User: What surface of the target, a SPOR domain-containing protein, does this minibinder cover?

Target: MMVAVLMLAGCGAGEPDKPAKVQAPAVAQVAVPQWDVLVAEPKAVSDLTDRLIEHGFPSFVAVRDGKERVLLGPFNSRAEAEEKRAQLAMKMSYAASVVDHPQ

Starting binder: SFSEEEEALIQEAMKAIRRIRKLPLSEKSRPIEETLKTIEERRARGNFSPDADRVLQLAARRLREAAQ

The two are predicted to dock like this:
């Protein structure tokens, strides 16, 4: 009788999987790829932020290339970031680009 | 897209911010507190989308910054 199969297989309960893999989620922190929408409008950060709030776009300010910039995100897929970029262009006529979110 | 209630509160908050910025410093505290209370009460009673909540949290931060 293969009672040991459950213990040996461990894949359902995790026992034969090395304990290092089970305890690793907190230790093995893998950077999850994320994307931002970088707003390219030549407006002050304060004005951009207020306009984005008025039109319902959550945003944040971060330093990119030594300058304060306004961004949307982070998004967990590039497609989601592109959808928001397109909405921004459609609703506000704002220029923007999809960029990698720094890890 | 946002509901009429979500859009109305966002617009009300931004109108308040613009008005408050023009006030003398000694006159800002009361309308800031009143607007923050309105935002909080309506968010607590409304079933606002996550994006509307994030936008309203940003608006609340902008209100507090206007106290400077």
């Amino acid at each position: 009788m293969m009672v040991a199969v459950l213990m040996l297989a461990g894949c359902g309960a995790g026992e034969p999987d090395k304990p290092a893999k089970v305890q690793a989620p907190a230790v093995a922190q893998v950077a999850v790829p994320q994307w931002d929408v970088l707003v390219a409008e030549p407006k002050a950060v304060s004005d951009l932020t207020d306009r984005l709030i008025e039109h319902g776009f959550p945003s944040f300010v971060a330093v990119r290339d030594g300058k304060e910039r306004v961004l949307l995100g982070p998004f967990n897929s590039r497609a989601e970031a592109e959808e928001k970029r397109a909405q921004l262009a459609m609703k506000m006529s704002y220029a923007a680009s999809v960029v990698d979110h720094p890890q | 897209s946002f509901s009429e209630e979500e859009e109305a509160l966002i617009q009300e908050a931004m109108k308040a911010i613009r008005r408050i910025r023009k006030l003398p410093l000694s006159e800002k505290s009361r309308p800031i507190e009143e607007t923050l209370k309105t935002i909080e009460e309506r968010r607590a009673r409304g079933n606002f989308s996550p994006d509307a909540d994030r936008v309203l949290q940003l608006a609340a931060r902008r209100l507090r910054e206007a106290a400077q």

Advisor: Its first and third helices cover a target helix bearing Ser46, Asp50, Ile53 and Glu54, and the following loop, Gly56 to Ser59. All structures and outcomes here are computed predictions, untested by experiment.

User: The first trial is E41N+L58D. Binder Glu41 has no steady contact, while Leu58 rests on the target's Ile53, Pro58 and Ser59. Will the pair engage the target more strongly?

Advisor: No, far less strongly, the predictions say, with no reliable pose. A charge against nonpolar side chains may be costly, but the two mutations aren't separated.

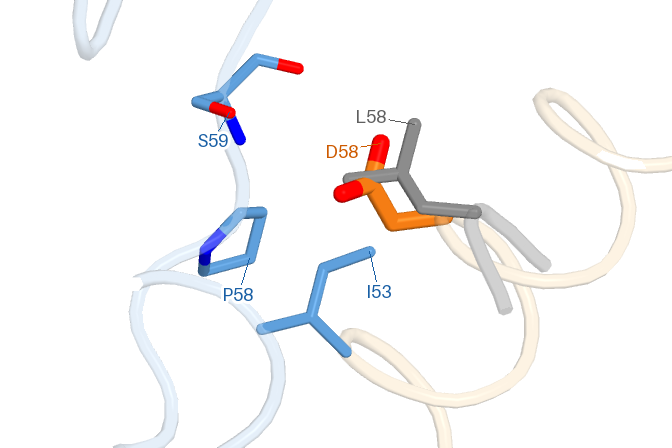
L58D beside target Ile53, Pro58 and Ser59, with the old side chain gray, the new one orange and target residues blue. In every panel, a dashed line is a polar contact in that particular model; the description keeps to bonds found in a majority of the models.

User: Binder Arg21 and Arg62 both form salt bridges with target Asp50, and Arg62 also hydrogen-bonds to target Ser46. With R21K+R62Q, is binding tightened or loosened?

Advisor: Greatly loosened, by the look of the prediction, and no clear pose emerges. Shortening one partner of Asp50 and neutralizing the other could both matter.

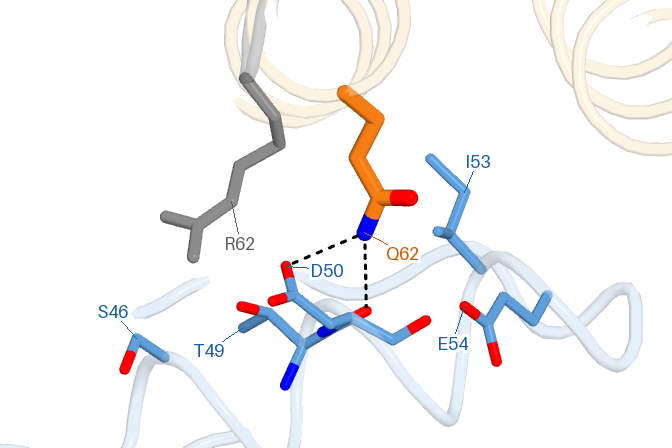
R62Q with target Ser46, Thr49 and Asp50.

User: Binder Arg54 and Leu58 both touch target Pro58. Verdict on R54W+L58M?

Advisor: Predicted to be highly detrimental, leaving the placement uncertain. Tryptophan may be too bulky, though methionine could share the blame.

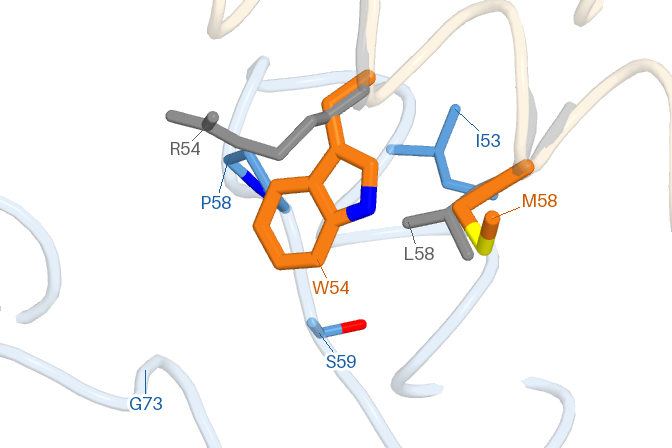
R54W+L58M, overlaid on the earlier pose, near target Pro58 and Gly73.

User: Binder Val55 nestles against the target's Ile53, Gly56, Phe57 and Pro58, next to Leu58. Does V55I+L58D bind more tightly than the template, the best design so far?

Advisor: No, far less tightly in the model, with no settled pose. Both variants carrying L58D fare badly, which casts suspicion on aspartate and says little about isoleucine.

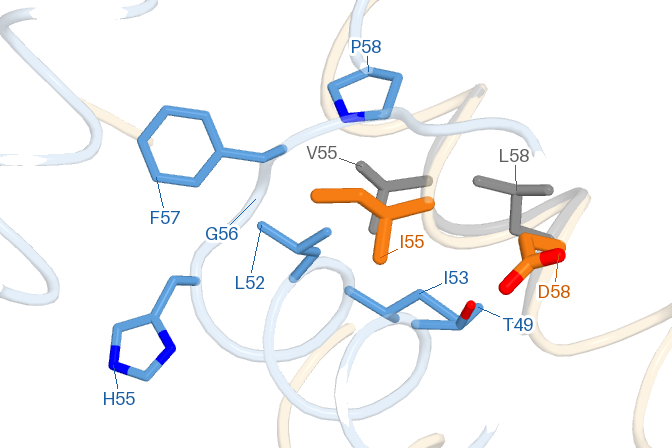
V55I+L58D, overlaid on the earlier pose, by target Ile53, Phe57 and Pro58.

User: Binder Met14 lies across target Asp50, Ile53 and Glu54. Would M14R+V55Y, which also changes that valine, be expected to raise or lower binding?

Advisor: Lower it sharply, most likely. No dependable pose is found. Tyrosine may crowd the loop, or arginine may cover Ile53 poorly.

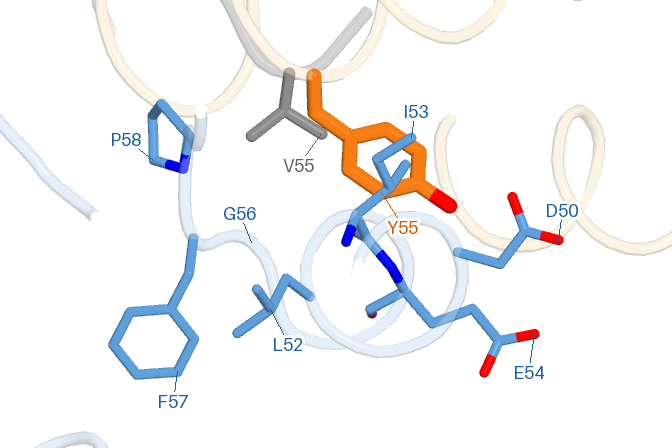
V55Y, overlaid on the earlier pose, by target Ile53, Gly56 and Pro58.

User: Will R21N, at the binder's salt bridge to target Asp50, give stronger engagement?

Advisor: No, much weaker predicted engagement, without a convincing pose. Asparagine is short and neutral, so the lost charge pair is a plausible cause.

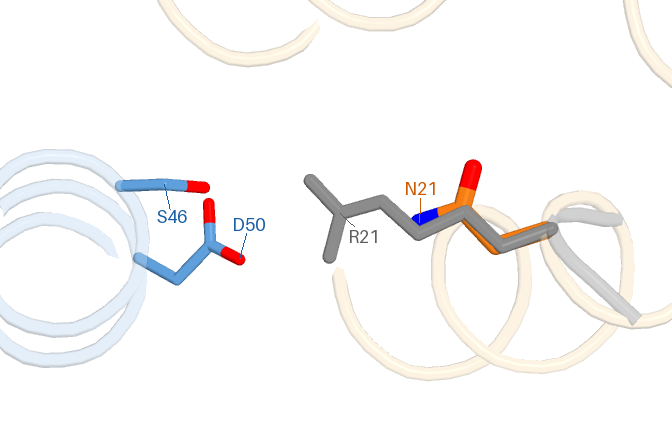
R21N, overlaid on the earlier pose, near target Ser46 and Asp50.

User: M14P+L58E replaces two binder residues that touch target Ile53. Tightened or loosened?

Advisor: Greatly loosened, as modelled, with no trustworthy pose. Proline tends to disrupt helices and glutamate adds charge beside nonpolar groups, so either could be responsible.

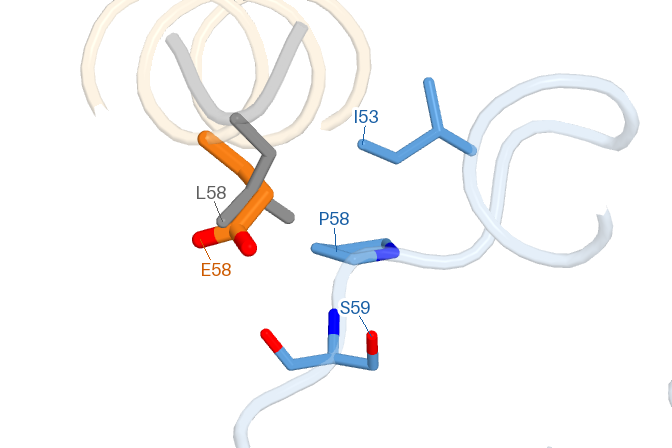
L58E with target Ile53, Pro58 and Ser59.

User: Verdict on L58Q, at the binder leucine resting on target Ile53, Pro58 and Ser59?

Advisor: Beneficial in the prediction, and it becomes the template. Binder Gln58 still touches Ile53 and hydrogen-bonds to both the backbone and side chain of Ser59. Those bonds seem to outweigh losing its contact with Pro58, along with binder Arg62's packing against target Ser46.

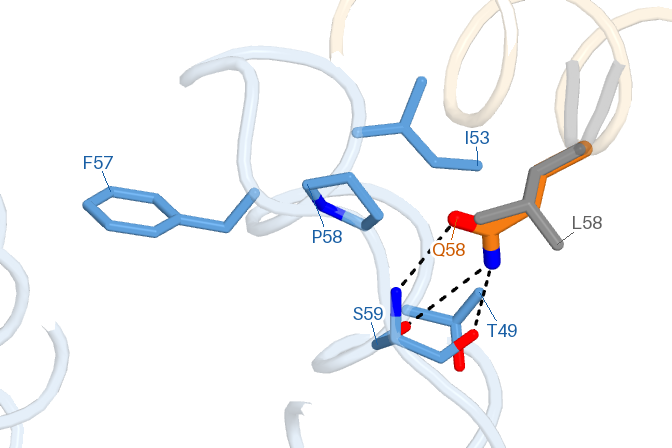
L58Q among target Ile53, Pro58 and Ser59.

User: Does R21H, replacing the binder arginine paired with target Asp50, bind more tightly than this template?

Advisor: No, it is predicted to bind far less tightly, and its position is unresolved. Histidine is shorter and mostly uncharged, so it probably cannot sustain the salt bridge.

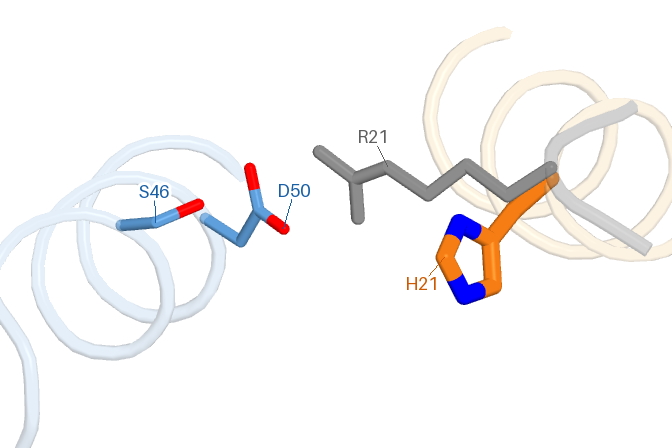
R21H, overlaid on the earlier pose, near target Ser46 and Asp50.

User: Binder Ile10 leans on target Glu54. Should I10F raise or lower binding?

Advisor: Lower it greatly, by the prediction. The ring touches Glu54 and also target Gly56, but binder Gln11 loses its hydrogen bond to the Glu54 backbone, binder Asp51 its salt bridge to target Lys84, and binder Val55 its contact with target Phe57. The extra bulk may nudge the interface out of place.

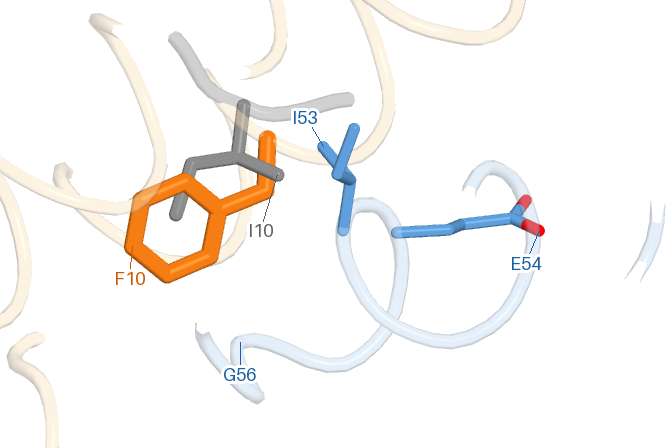
I10F with target Ile53, Glu54 and Gly56.

User: Binder Gln58 touches target Ile53 and hydrogen-bonds to target Ser59. Will Q58D engage more strongly?

Advisor: No, far less strongly in the model, with no credible pose. Aspartate is shorter, lacks the amide's hydrogen-bond donor and brings negative charge toward an already acidic surface.

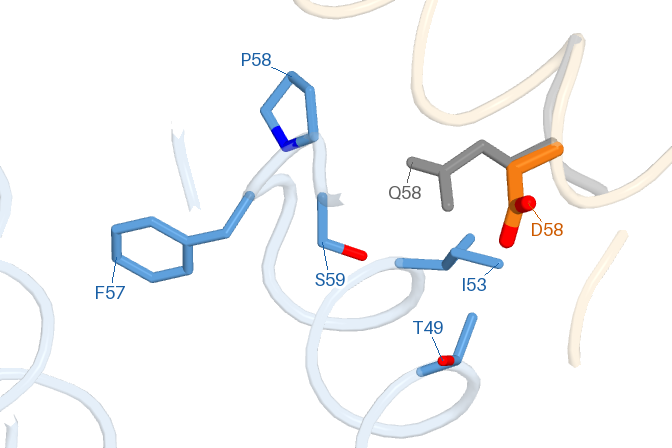
Q58D, overlaid on the earlier pose, by target Ile53 and Ser59.

User: Binder Phe2 touches target Gly56, and binder Arg18 pairs with target Glu54. With F2N+R18N, is binding tightened or loosened?

Advisor: Loosened a great deal, going by the prediction, and no firm pose appears. An aromatic contact and a charge pair are removed together, so their shares are unknown.

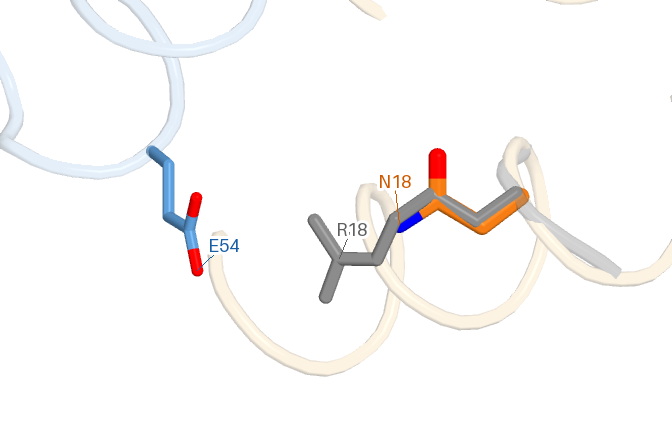
R18N, overlaid on the earlier pose, near target Glu54.

User: Verdict on Q58E, at the binder glutamine bonded to target Ser59?

Advisor: Strongly detrimental, as computed, with no reliable placement. Glutamate matches glutamine's length, which suggests that the charge or missing donor is the trouble, beyond any question of reach.

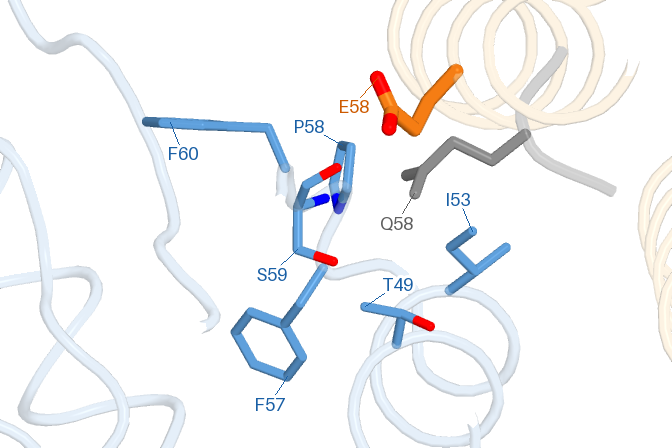
Q58E among target Ile53, Pro58 and Ser59.

User: In the template, binder Arg62 hydrogen-bonds to the target's Ser46, touches Thr49 and pairs with Asp50. Does R62N bind more tightly?

Advisor: No, far less tightly, the model indicates. Asparagine hydrogen-bonds to Thr49 and Asp50 and, like binder Ala59, now touches target Ile53. However, the salt bridge goes, as do binder Ile10's contact with target Glu54, Asp51's with target Lys84 and Val55's with target Phe57. Neutral hydrogen bonds seem a poor substitute for charge.

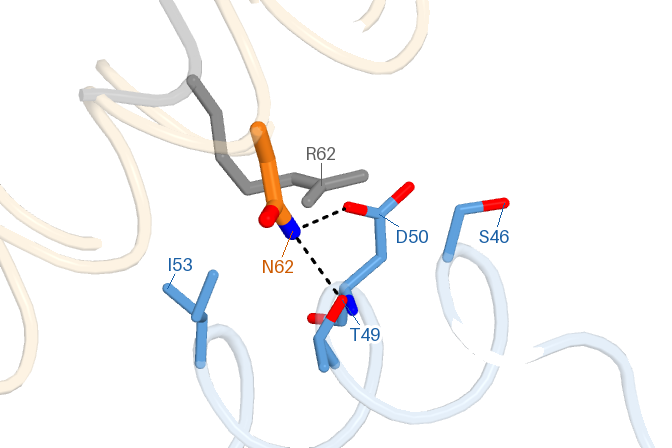
R62N with target Thr49, Asp50 and Ile53.

User: Would R62F, at that same partner of target Asp50, be expected to raise or lower binding?

Advisor: Lower it steeply, most likely, and no clear pose forms. Phenylalanine offers this polar patch neither charge nor side-chain hydrogen bonds.

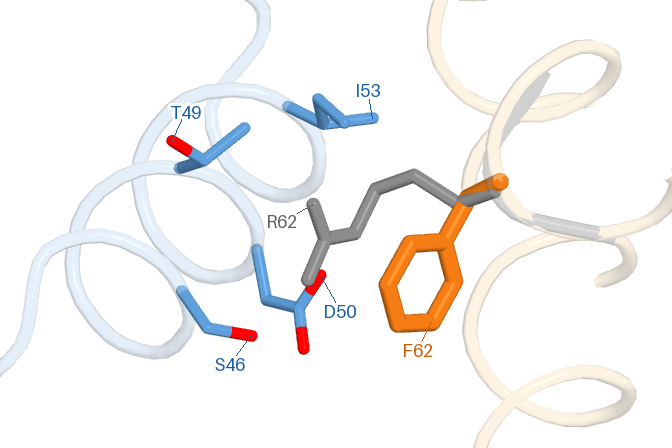
R62F, overlaid on the earlier pose, by target Ser46, Thr49 and Asp50.

User: Will R62K, again facing target Ser46, Thr49 and Asp50, let the binder engage more strongly?

Advisor: Yes, more strongly in the prediction, so it joins L58Q in the template. Lysine keeps the salt bridge, hydrogen-bonds to Thr49 and lies along Thr49, Asp50 and target Ile53. Binder Gln58 also settles against target Ser59. A slimmer side chain with the same charge apparently fits more snugly.

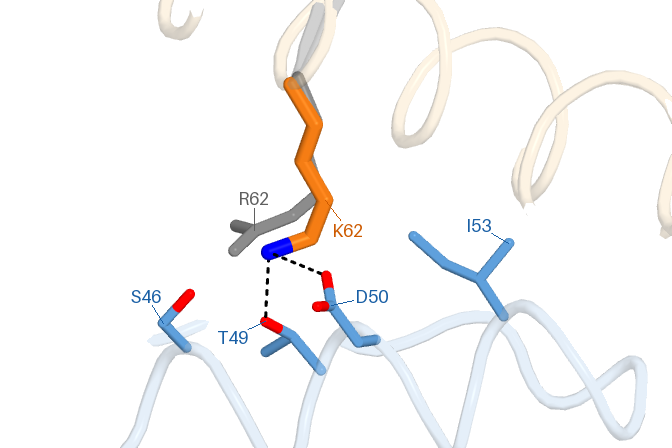
R62K with target Thr49, Asp50 and Ile53.

User: On this template, does Q58D tighten or loosen binding, given the glutamine's contacts with target Ile53 and Ser59?

Advisor: It loosens it, by the look of the model. The binder adopts a different pose, with its Asp58 hydrogen-bonded to the backbone of target Val61. Aspartate again seems unable to fill glutamine's role.

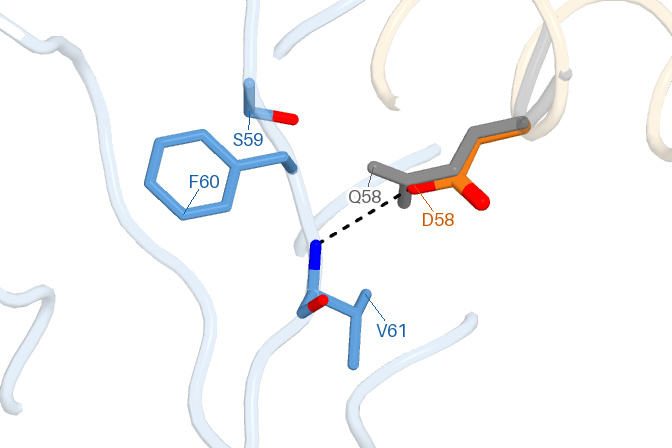
Q58D near target Ser59, Phe60 and Val61, with the old binder overlaid on the new pose.

User: Verdict on M14R alone, where the binder's methionine spans target Asp50, Ile53 and Glu54?

Advisor: Predicted to be very detrimental, with no well-defined pose. Despite the nearby acids, the position seems to need methionine's nonpolar cover over Ile53.

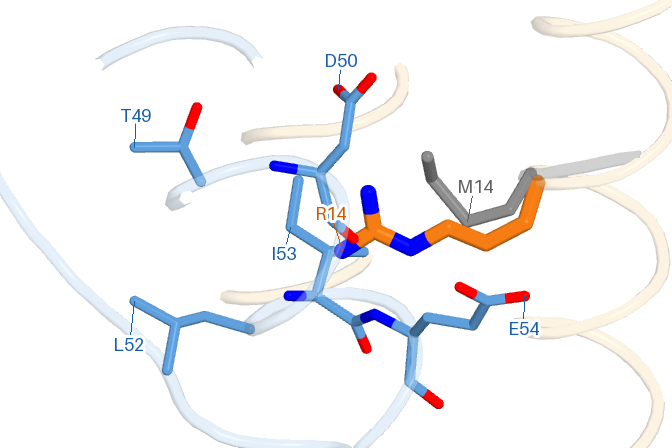
M14R, overlaid on the earlier pose, by target Asp50, Ile53 and Glu54.

User: Binder Ser49, in a loop, has no steady contact, while Val55 meets the target's Ile53, Gly56, Phe57 and Pro58. Does S49V+V55L bind more tightly than the template?

Advisor: Yes, more tightly as modelled, and both mutations are kept. Binder Val49 makes no steady contact either, Leu55 touches the same four residues, and binder Asp51 loses its salt bridge to target Lys84. Leucine might fill the space better, but the contacts don't explain the gain, and neither mutation is tried alone.

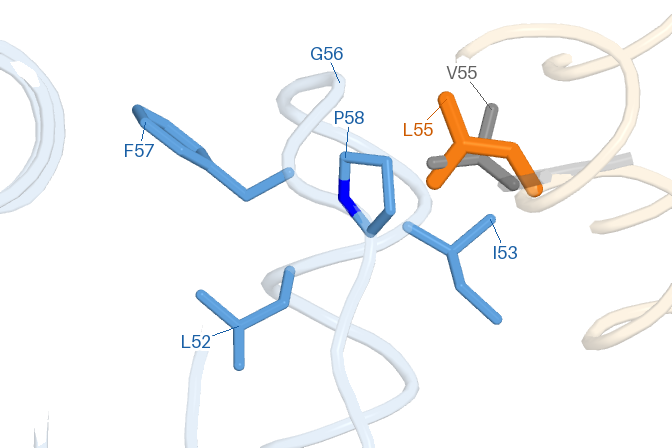
V55L against target Ile53, Gly56, Phe57 and Pro58.

User: Which design is best overall?

Advisor: The one carrying S49V+V55L+L58Q+R62K, which has a confidently modelled interface and is predicted to bind far better than the start.

Final binder: SFSEEEEALIQEAMKAIRRIRKLPLSEKSRPIEETLKTIEERRARGNFVPDADRLLQQAARKLREAAQ

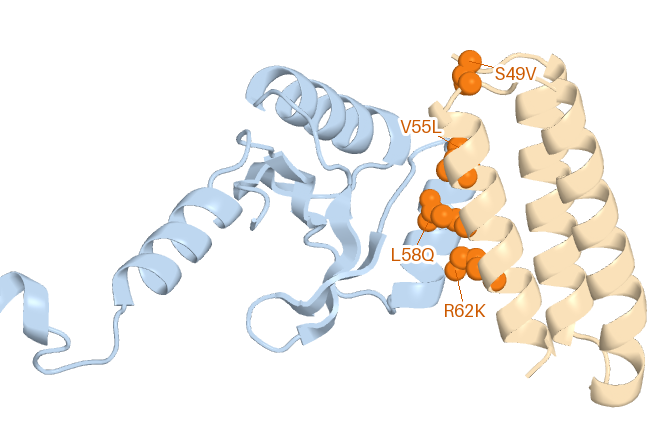
The final complex, with the target pale blue, the binder pale orange and the changed side chains as orange spheres.

User: What does this target want from a binder?

Advisor: The predictions favor nonpolar cover over the target's Ile53 and neighbouring loop, from binder Met14 and Leu55, edged by positive charges. Binder Arg21 and Lys62 pair with target Asp50, and binder Arg18 with target Glu54, though Arg18 is never changed alone. Binder position 58 does best with a neutral amide that hydrogen-bonds to target Ser59.

On the binder, the predictions disfavor acids at 58, uncharged replacements at 21 or 62, arginine at 14 and phenylalanine at 10. Aromatic residues at 54 or 55 and proline at 14 are also suspect, but appear only alongside other mutations.